Side-chain swaps in a minibinder against a Rhodococcus DUF3263 protein

The target is a DUF3263 domain-containing protein from Rhodococcus.

Target sequence: MSDERSRMMALAERWYRFGGGNPEDIMVEFGITEAVFFARLRQLLACSPELMSHPISQAIDDVAAGRLSAIGSGHSQGAQPIDRRPEAKSA

Starting binder: NPPNLPLSDKDLLIRLEINHPINEAKDSASPDKIREAERIKERALEEASKISDPKERKRILKKALKRVKKVLAA

None of these binders has been made or assayed, so every structure and binding effect is a prediction.

The first round pairs p.Glu17Met with p.Glu24Ala on the binder's first helix, where Glu17 rests against target His54 and Glu24 forms a salt bridge with target Arg17. Predicted binding is sharply reduced. No reliable complex emerges, so losing the bridge is only a possible cause.

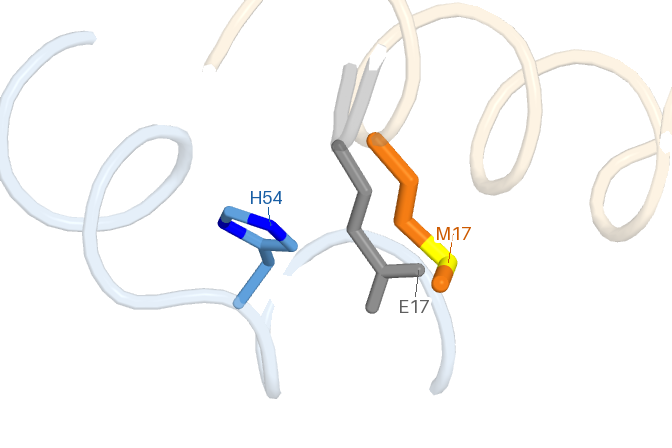
The p.Glu17Met swap, with the old side chain in gray, the new one in orange and target His54 in blue. Here and below, any dashes link polar atoms that lie close in one sampled model; the text counts only contacts that most of the models share.

Round two makes p.Arg15Met in the starting design. This arginine hydrogen-bonds to target Ser6 and pairs with target Glu13. Predicted binding is essentially unchanged, and the swap is not kept. Methionine only grazes Glu13; binder Asn19 loses its hydrogen bond to that residue and the bridge to target Arg17 goes, while binder His20 gains a backbone hydrogen bond to Glu13. Perhaps the arginine's bonds barely repay the cost of shedding water.

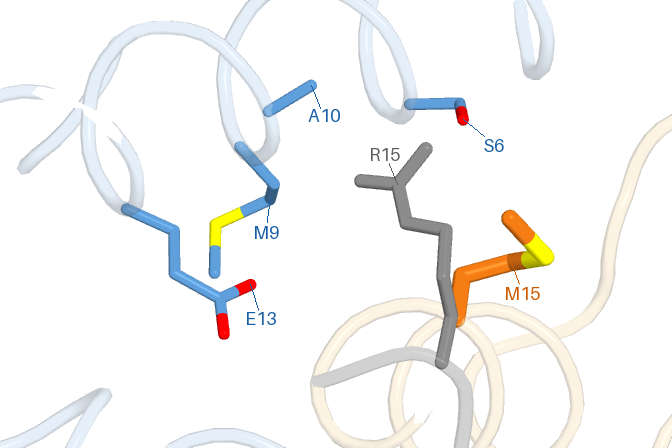
The p.Arg15Met swap beside target Ser6, Met9, Ala10 and Glu13.

Next comes p.Lys10His, at a first-helix lysine lying against target Glu50. The variant ranks lower. Its placement is uncertain, but a shorter, mostly neutral histidine is plausibly a poorer partner for a carboxylate.

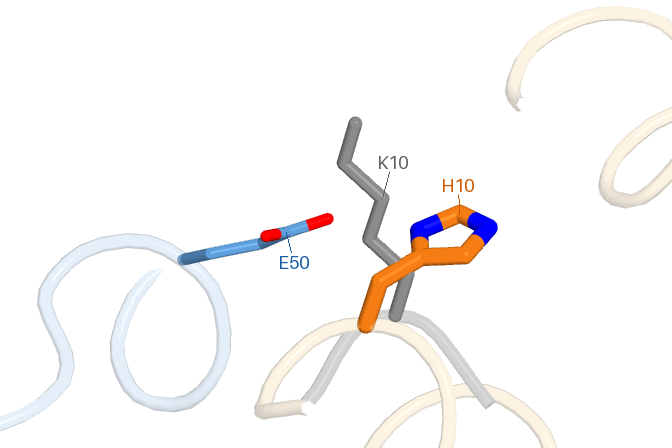
The p.Lys10His swap with target Glu50.

Round four combines p.Arg15Met, p.Lys26Arg and p.Pro31Lys. Binder Arg15 bonds to target Ser6 and Glu13, Lys26 sits near the like-charged target Arg14, and Pro31, in the second helix, has no lasting target contact. This is expected to be a much stronger binder and becomes the best design so far, with all three swaps carried forward.

Met15 only brushes the target, but Arg26 now packs against target Arg14, as flat guanidinium groups can despite their shared charge. Binder Leu7 gains packing and a backbone hydrogen bond with target Asp3, binder Leu16 reaches target Met9, and binder Asn19 loses its hydrogen bond. Since p.Arg15Met alone is neutral, the gain presumably needs one or both of its companions.

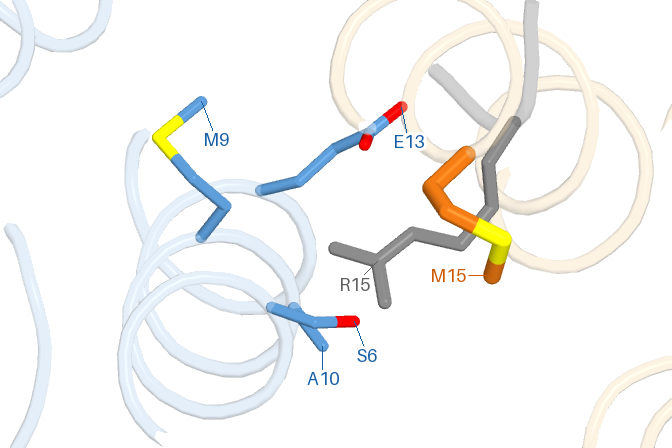
The p.Arg15Met swap among target Ser6, Met9, Ala10 and Glu13.

Round five tries p.Asn23Gln and p.Glu24Asp, at first-helix residues that lean on target Arg14 and pair with target Arg17, respectively. The combination is computed to be strongly unfavorable. Yet Gln23 lies against target Glu13 and Arg14, Asp24 keeps the bridge, and only binder Leu16's contact with target Met9 disappears. Side-chain length may matter, but the contacts do not explain so large a drop.

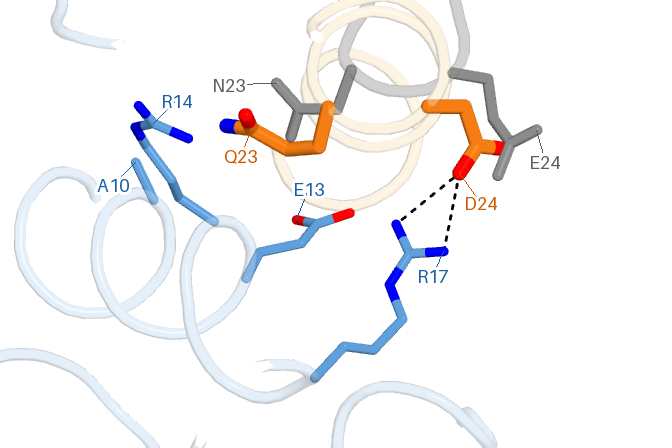
The p.Asn23Gln and p.Glu24Asp swaps with target Ala10, Glu13, Arg14 and Arg17.

Round six brings p.Leu12Arg, p.Asn19Trp and p.Leu45Ser. Binder Leu12 nestles among target Arg5, Ser6 and Leu51; Asn19 skims target Ala10 and Glu13, and second-helix Leu45 skims target Ser6. The design ranks far lower, with no dependable docking. A positive charge beside target Arg5 and Leu51 is a natural suspect, though the bulky tryptophan or the serine could contribute.

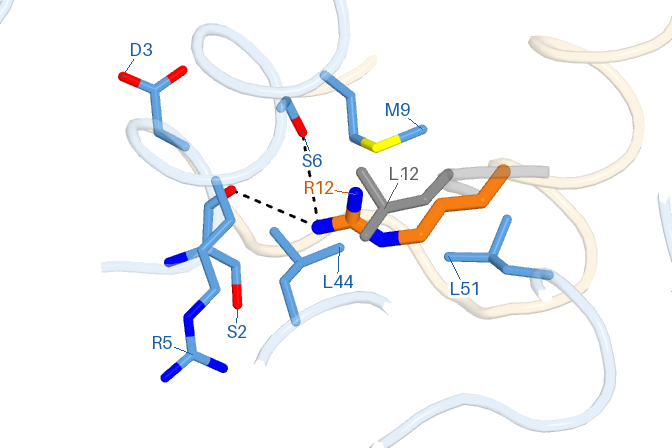
The p.Leu12Arg swap with target residues including Arg5, Ser6, Met9 and Leu51.

In round seven, p.Pro21Ala alters a first-helix residue that makes no persistent contact with the target. Predicted binding is improved, making this the best design so far. Alanine makes none either, although binder Asn19 regains its hydrogen bond to target Glu13 and binder Leu16 leaves target Met9. Proline lacks the amide hydrogen a helix uses, so alanine probably steadies the binding helix.

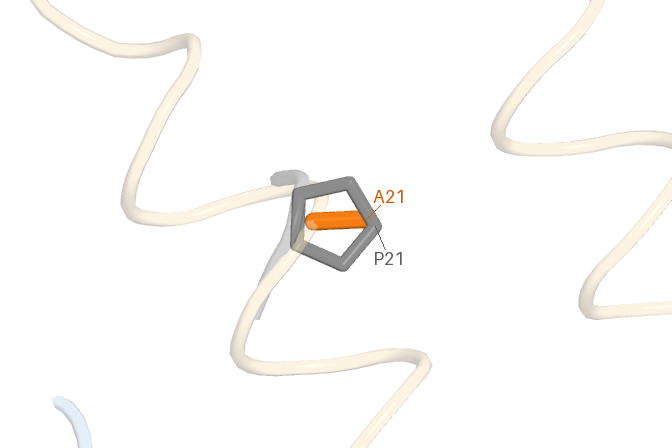
The p.Pro21Ala swap, with the old binder laid onto the new pose and no target residue near enough to draw.

Round eight introduces p.Leu7Val and p.Leu12Glu. Leu7, in the binder's opening loop, makes a backbone hydrogen bond to target Arg5, and Leu12 sits against target Arg5, Ser6 and Leu51. The pair is predicted to weaken binding greatly. Val7 loses the hydrogen bond, and Glu12 retains only Ser6 and Leu51. Either a displaced loop or a charge pressed against leucine could be responsible.

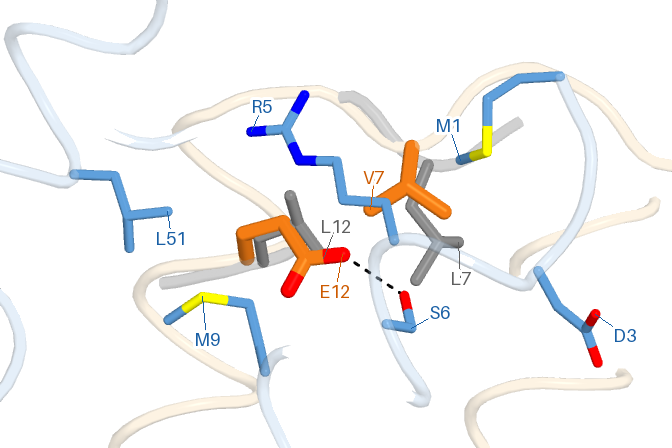
The p.Leu12Glu and p.Leu7Val swaps near target Asp3, Arg5, Ser6 and Leu51.

Round nine tests p.Asn23Gly alone, where the asparagine rests on target Arg14. Predicted binding falls steeply. Glycine merely brushes target Arg17, and binder Asp9, Lys10 and Asn19 lose interactions with target Ser48, Glu50 and Glu13, respectively. Removing the side chain and making the helix more flexible may loosen the whole binding face.

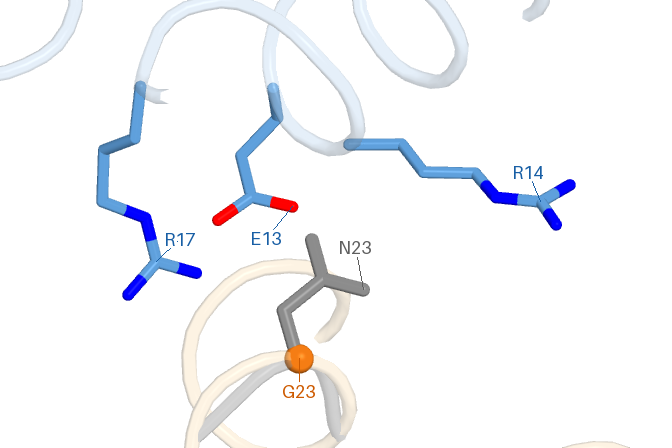
The p.Asn23Gly swap with target Glu13, Arg14 and Arg17.

Round ten groups p.Leu16Met, p.Glu24Ala and p.Arg26Lys. Binder Leu16 lies against target Glu13, His54 and Ile56, Glu24 pairs with target Arg17, and Arg26 leans on target Arg14. The result is expected to be a weaker binder. Met16 additionally reaches target Met9 and Ser57, but Ala24 forfeits the bridge and Lys26 keeps the charge repulsion without the packing. Binder Asp9 and His20 also lose interactions. These losses may outweigh anything methionine adds.

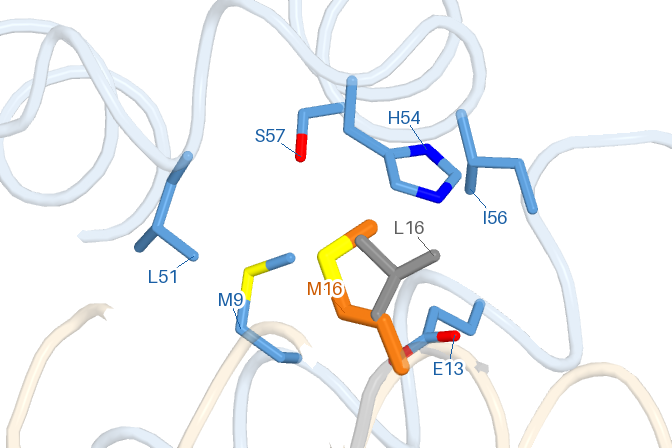
The p.Leu16Met swap among target Met9, Glu13, Leu51, His54, Ile56 and Ser57.

Round eleven makes p.Leu13Met, p.Asp27Asn and p.Lys41Met. Binder Leu13 fits against target Glu50, Leu51 and His54, whereas Asp27 has no regular target partner and Lys41 just reaches target Ala10. The set is computed to be highly unfavorable, and no trustworthy complex results. As the most engaged of the three, Leu13 is the likeliest cause, though it is not tested alone.

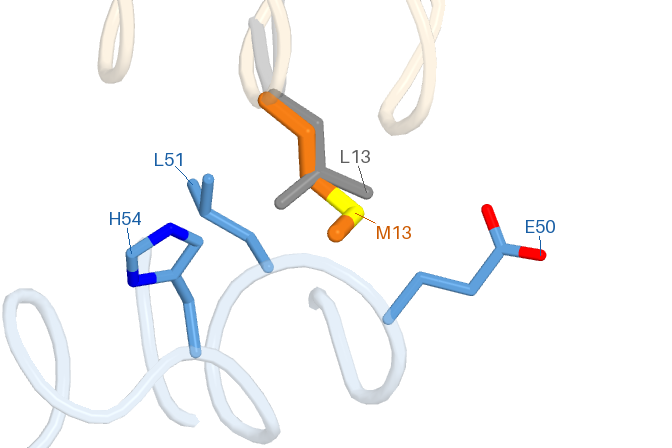
The p.Leu13Met swap with target Glu50, Leu51 and His54.

Round twelve combines p.Asp9Asn, p.Asn19Lys and p.Arg26Leu. Binder Asp9 bridges to target Arg5 and hydrogen-bonds to target Ser48, Asn19 contacts target Ala10 and bonds to target Glu13, and Arg26 lies on target Arg14. Predicted binding is greatly reduced. The binding geometry is unresolved, so neutralizing Asp9 is just one plausible explanation.

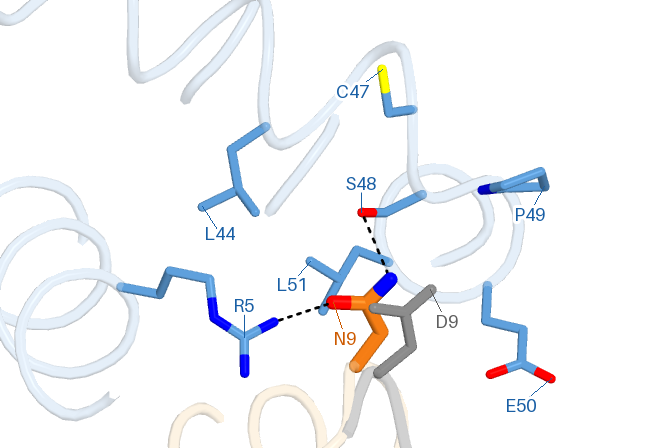
The p.Asp9Asn swap with target residues including Arg5, Ser48 and Leu51.

In round thirteen, p.Glu42Asp shortens a second-helix residue with no sustained target contact. The design ranks about the same and is not adopted. Asp42 likewise has no steady partner and keeps the charge, which probably explains the indifference. Binder Asn19 loses its hydrogen bond to target Glu13, suggesting that bond is dispensable.

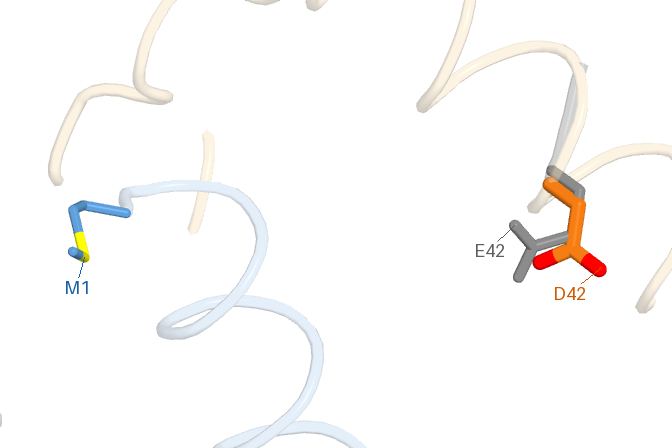
The p.Glu42Asp swap with target Met1.

Round fourteen tries p.Asn1Ser at the binder's amino terminus and p.Lys62Met in its third helix, neither a regular point of contact. The pair is predicted to strengthen binding, and both swaps join the best design so far. Neither new residue engages the target, so the contacts leave the gain unexplained.

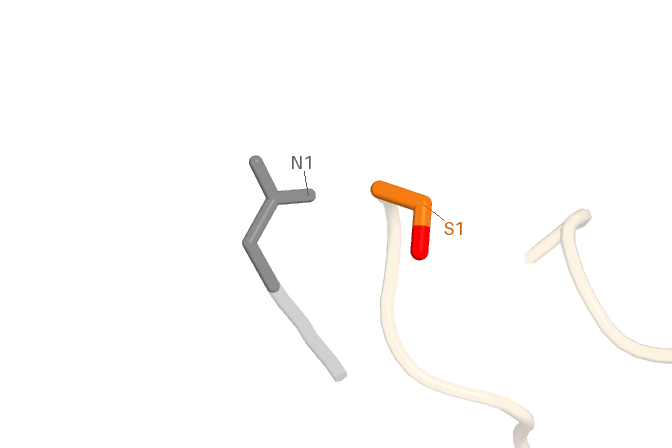
The p.Asn1Ser swap, with the old binder overlaid on the new pose and no target residue within drawing range.

Round fifteen makes p.Leu12Phe, at the leucine seated among target Arg5, Ser6 and Leu51. This is expected to be a far weaker binder. The ring keeps those neighbors and adds target Met9, but binder Asp9 loses its bridge to target Arg5, Leu16 leaves target Ile56, and Asn23 loses its hydrogen bond to the target's Glu13 backbone. The extra bulk seems to lever the helix out of place.

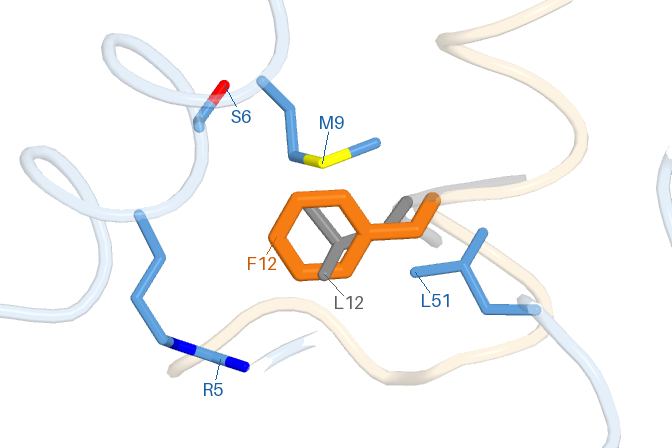
The p.Leu12Phe swap among target Arg5, Ser6, Met9 and Leu51.

Round sixteen pairs p.Lys10Gln with p.Asn23Tyr. Binder Lys10 bridges to target Glu50, while Asn23 bonds to the target's Glu13 backbone and rests on target Arg14. The variant ranks far lower. Gln10 scarcely reaches Glu50, and Tyr23 settles on target Arg17, which loses its bridge to binder Glu24. Binder Asn19 and Arg26 also ease away from their partners. Losing two salt bridges is a likely cost, though the swaps' shares cannot be separated.

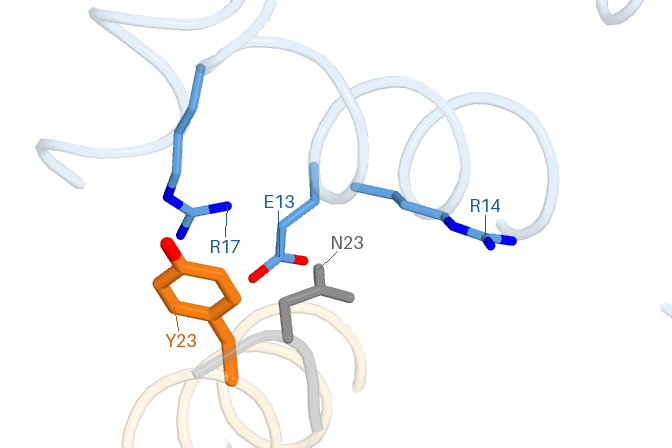
The p.Asn23Tyr swap with target Glu13, Arg14 and Arg17.

The best design overall comes from round fourteen and carries p.Asn1Ser, p.Arg15Met, p.Pro21Ala, p.Lys26Arg, p.Pro31Lys and p.Lys62Met. Its interface is confidently modelled, and it is expected to be a much stronger binder than the starting design.

Final binder: SPPNLPLSDKDLLIMLEINHAINEARDSASKDKIREAERIKERALEEASKISDPKERKRILMKALKRVKKVLAA

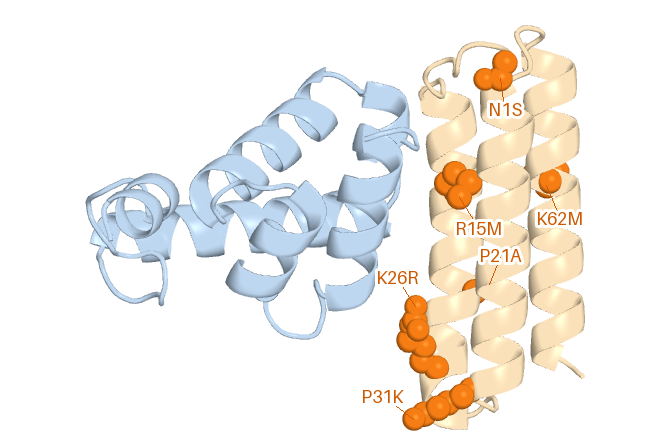
The whole final complex, with the target in pale blue, the binder in pale orange and side chains that differ from the start as orange spheres.

Against this target, the predictions favor one binding helix with a nonpolar center and complementary charges at either end. Binder Leu12, Leu13 and Leu16 cover the patch around target Met9, Leu51, His54 and Ile56, helped by binder Glu17 and His20. At one end, binder Asp9 and Lys10 pair with target Arg5 and Glu50, while loop residue Leu7 makes backbone hydrogen bonds to target Asp3 and Arg5. At the other, binder Asn23 bonds to the target's Glu13 backbone, Glu24 pairs with target Arg17, and Arg26 lies on target Arg14, although that arginine's own contribution is never isolated.

Single swaps favor leucine over phenylalanine at binder position 12, lysine over histidine at 10, asparagine over glycine at 23 and alanine over proline at 21, while position 15 accepts arginine or methionine. Less directly, the combined swaps argue against a charge at 12, a larger residue at 23, or removing the acids at 9 and 24. The predictions favor keeping proline and glycine out of the middle of this helix, and avoiding side chains that gain a local contact at the expense of its salt bridges.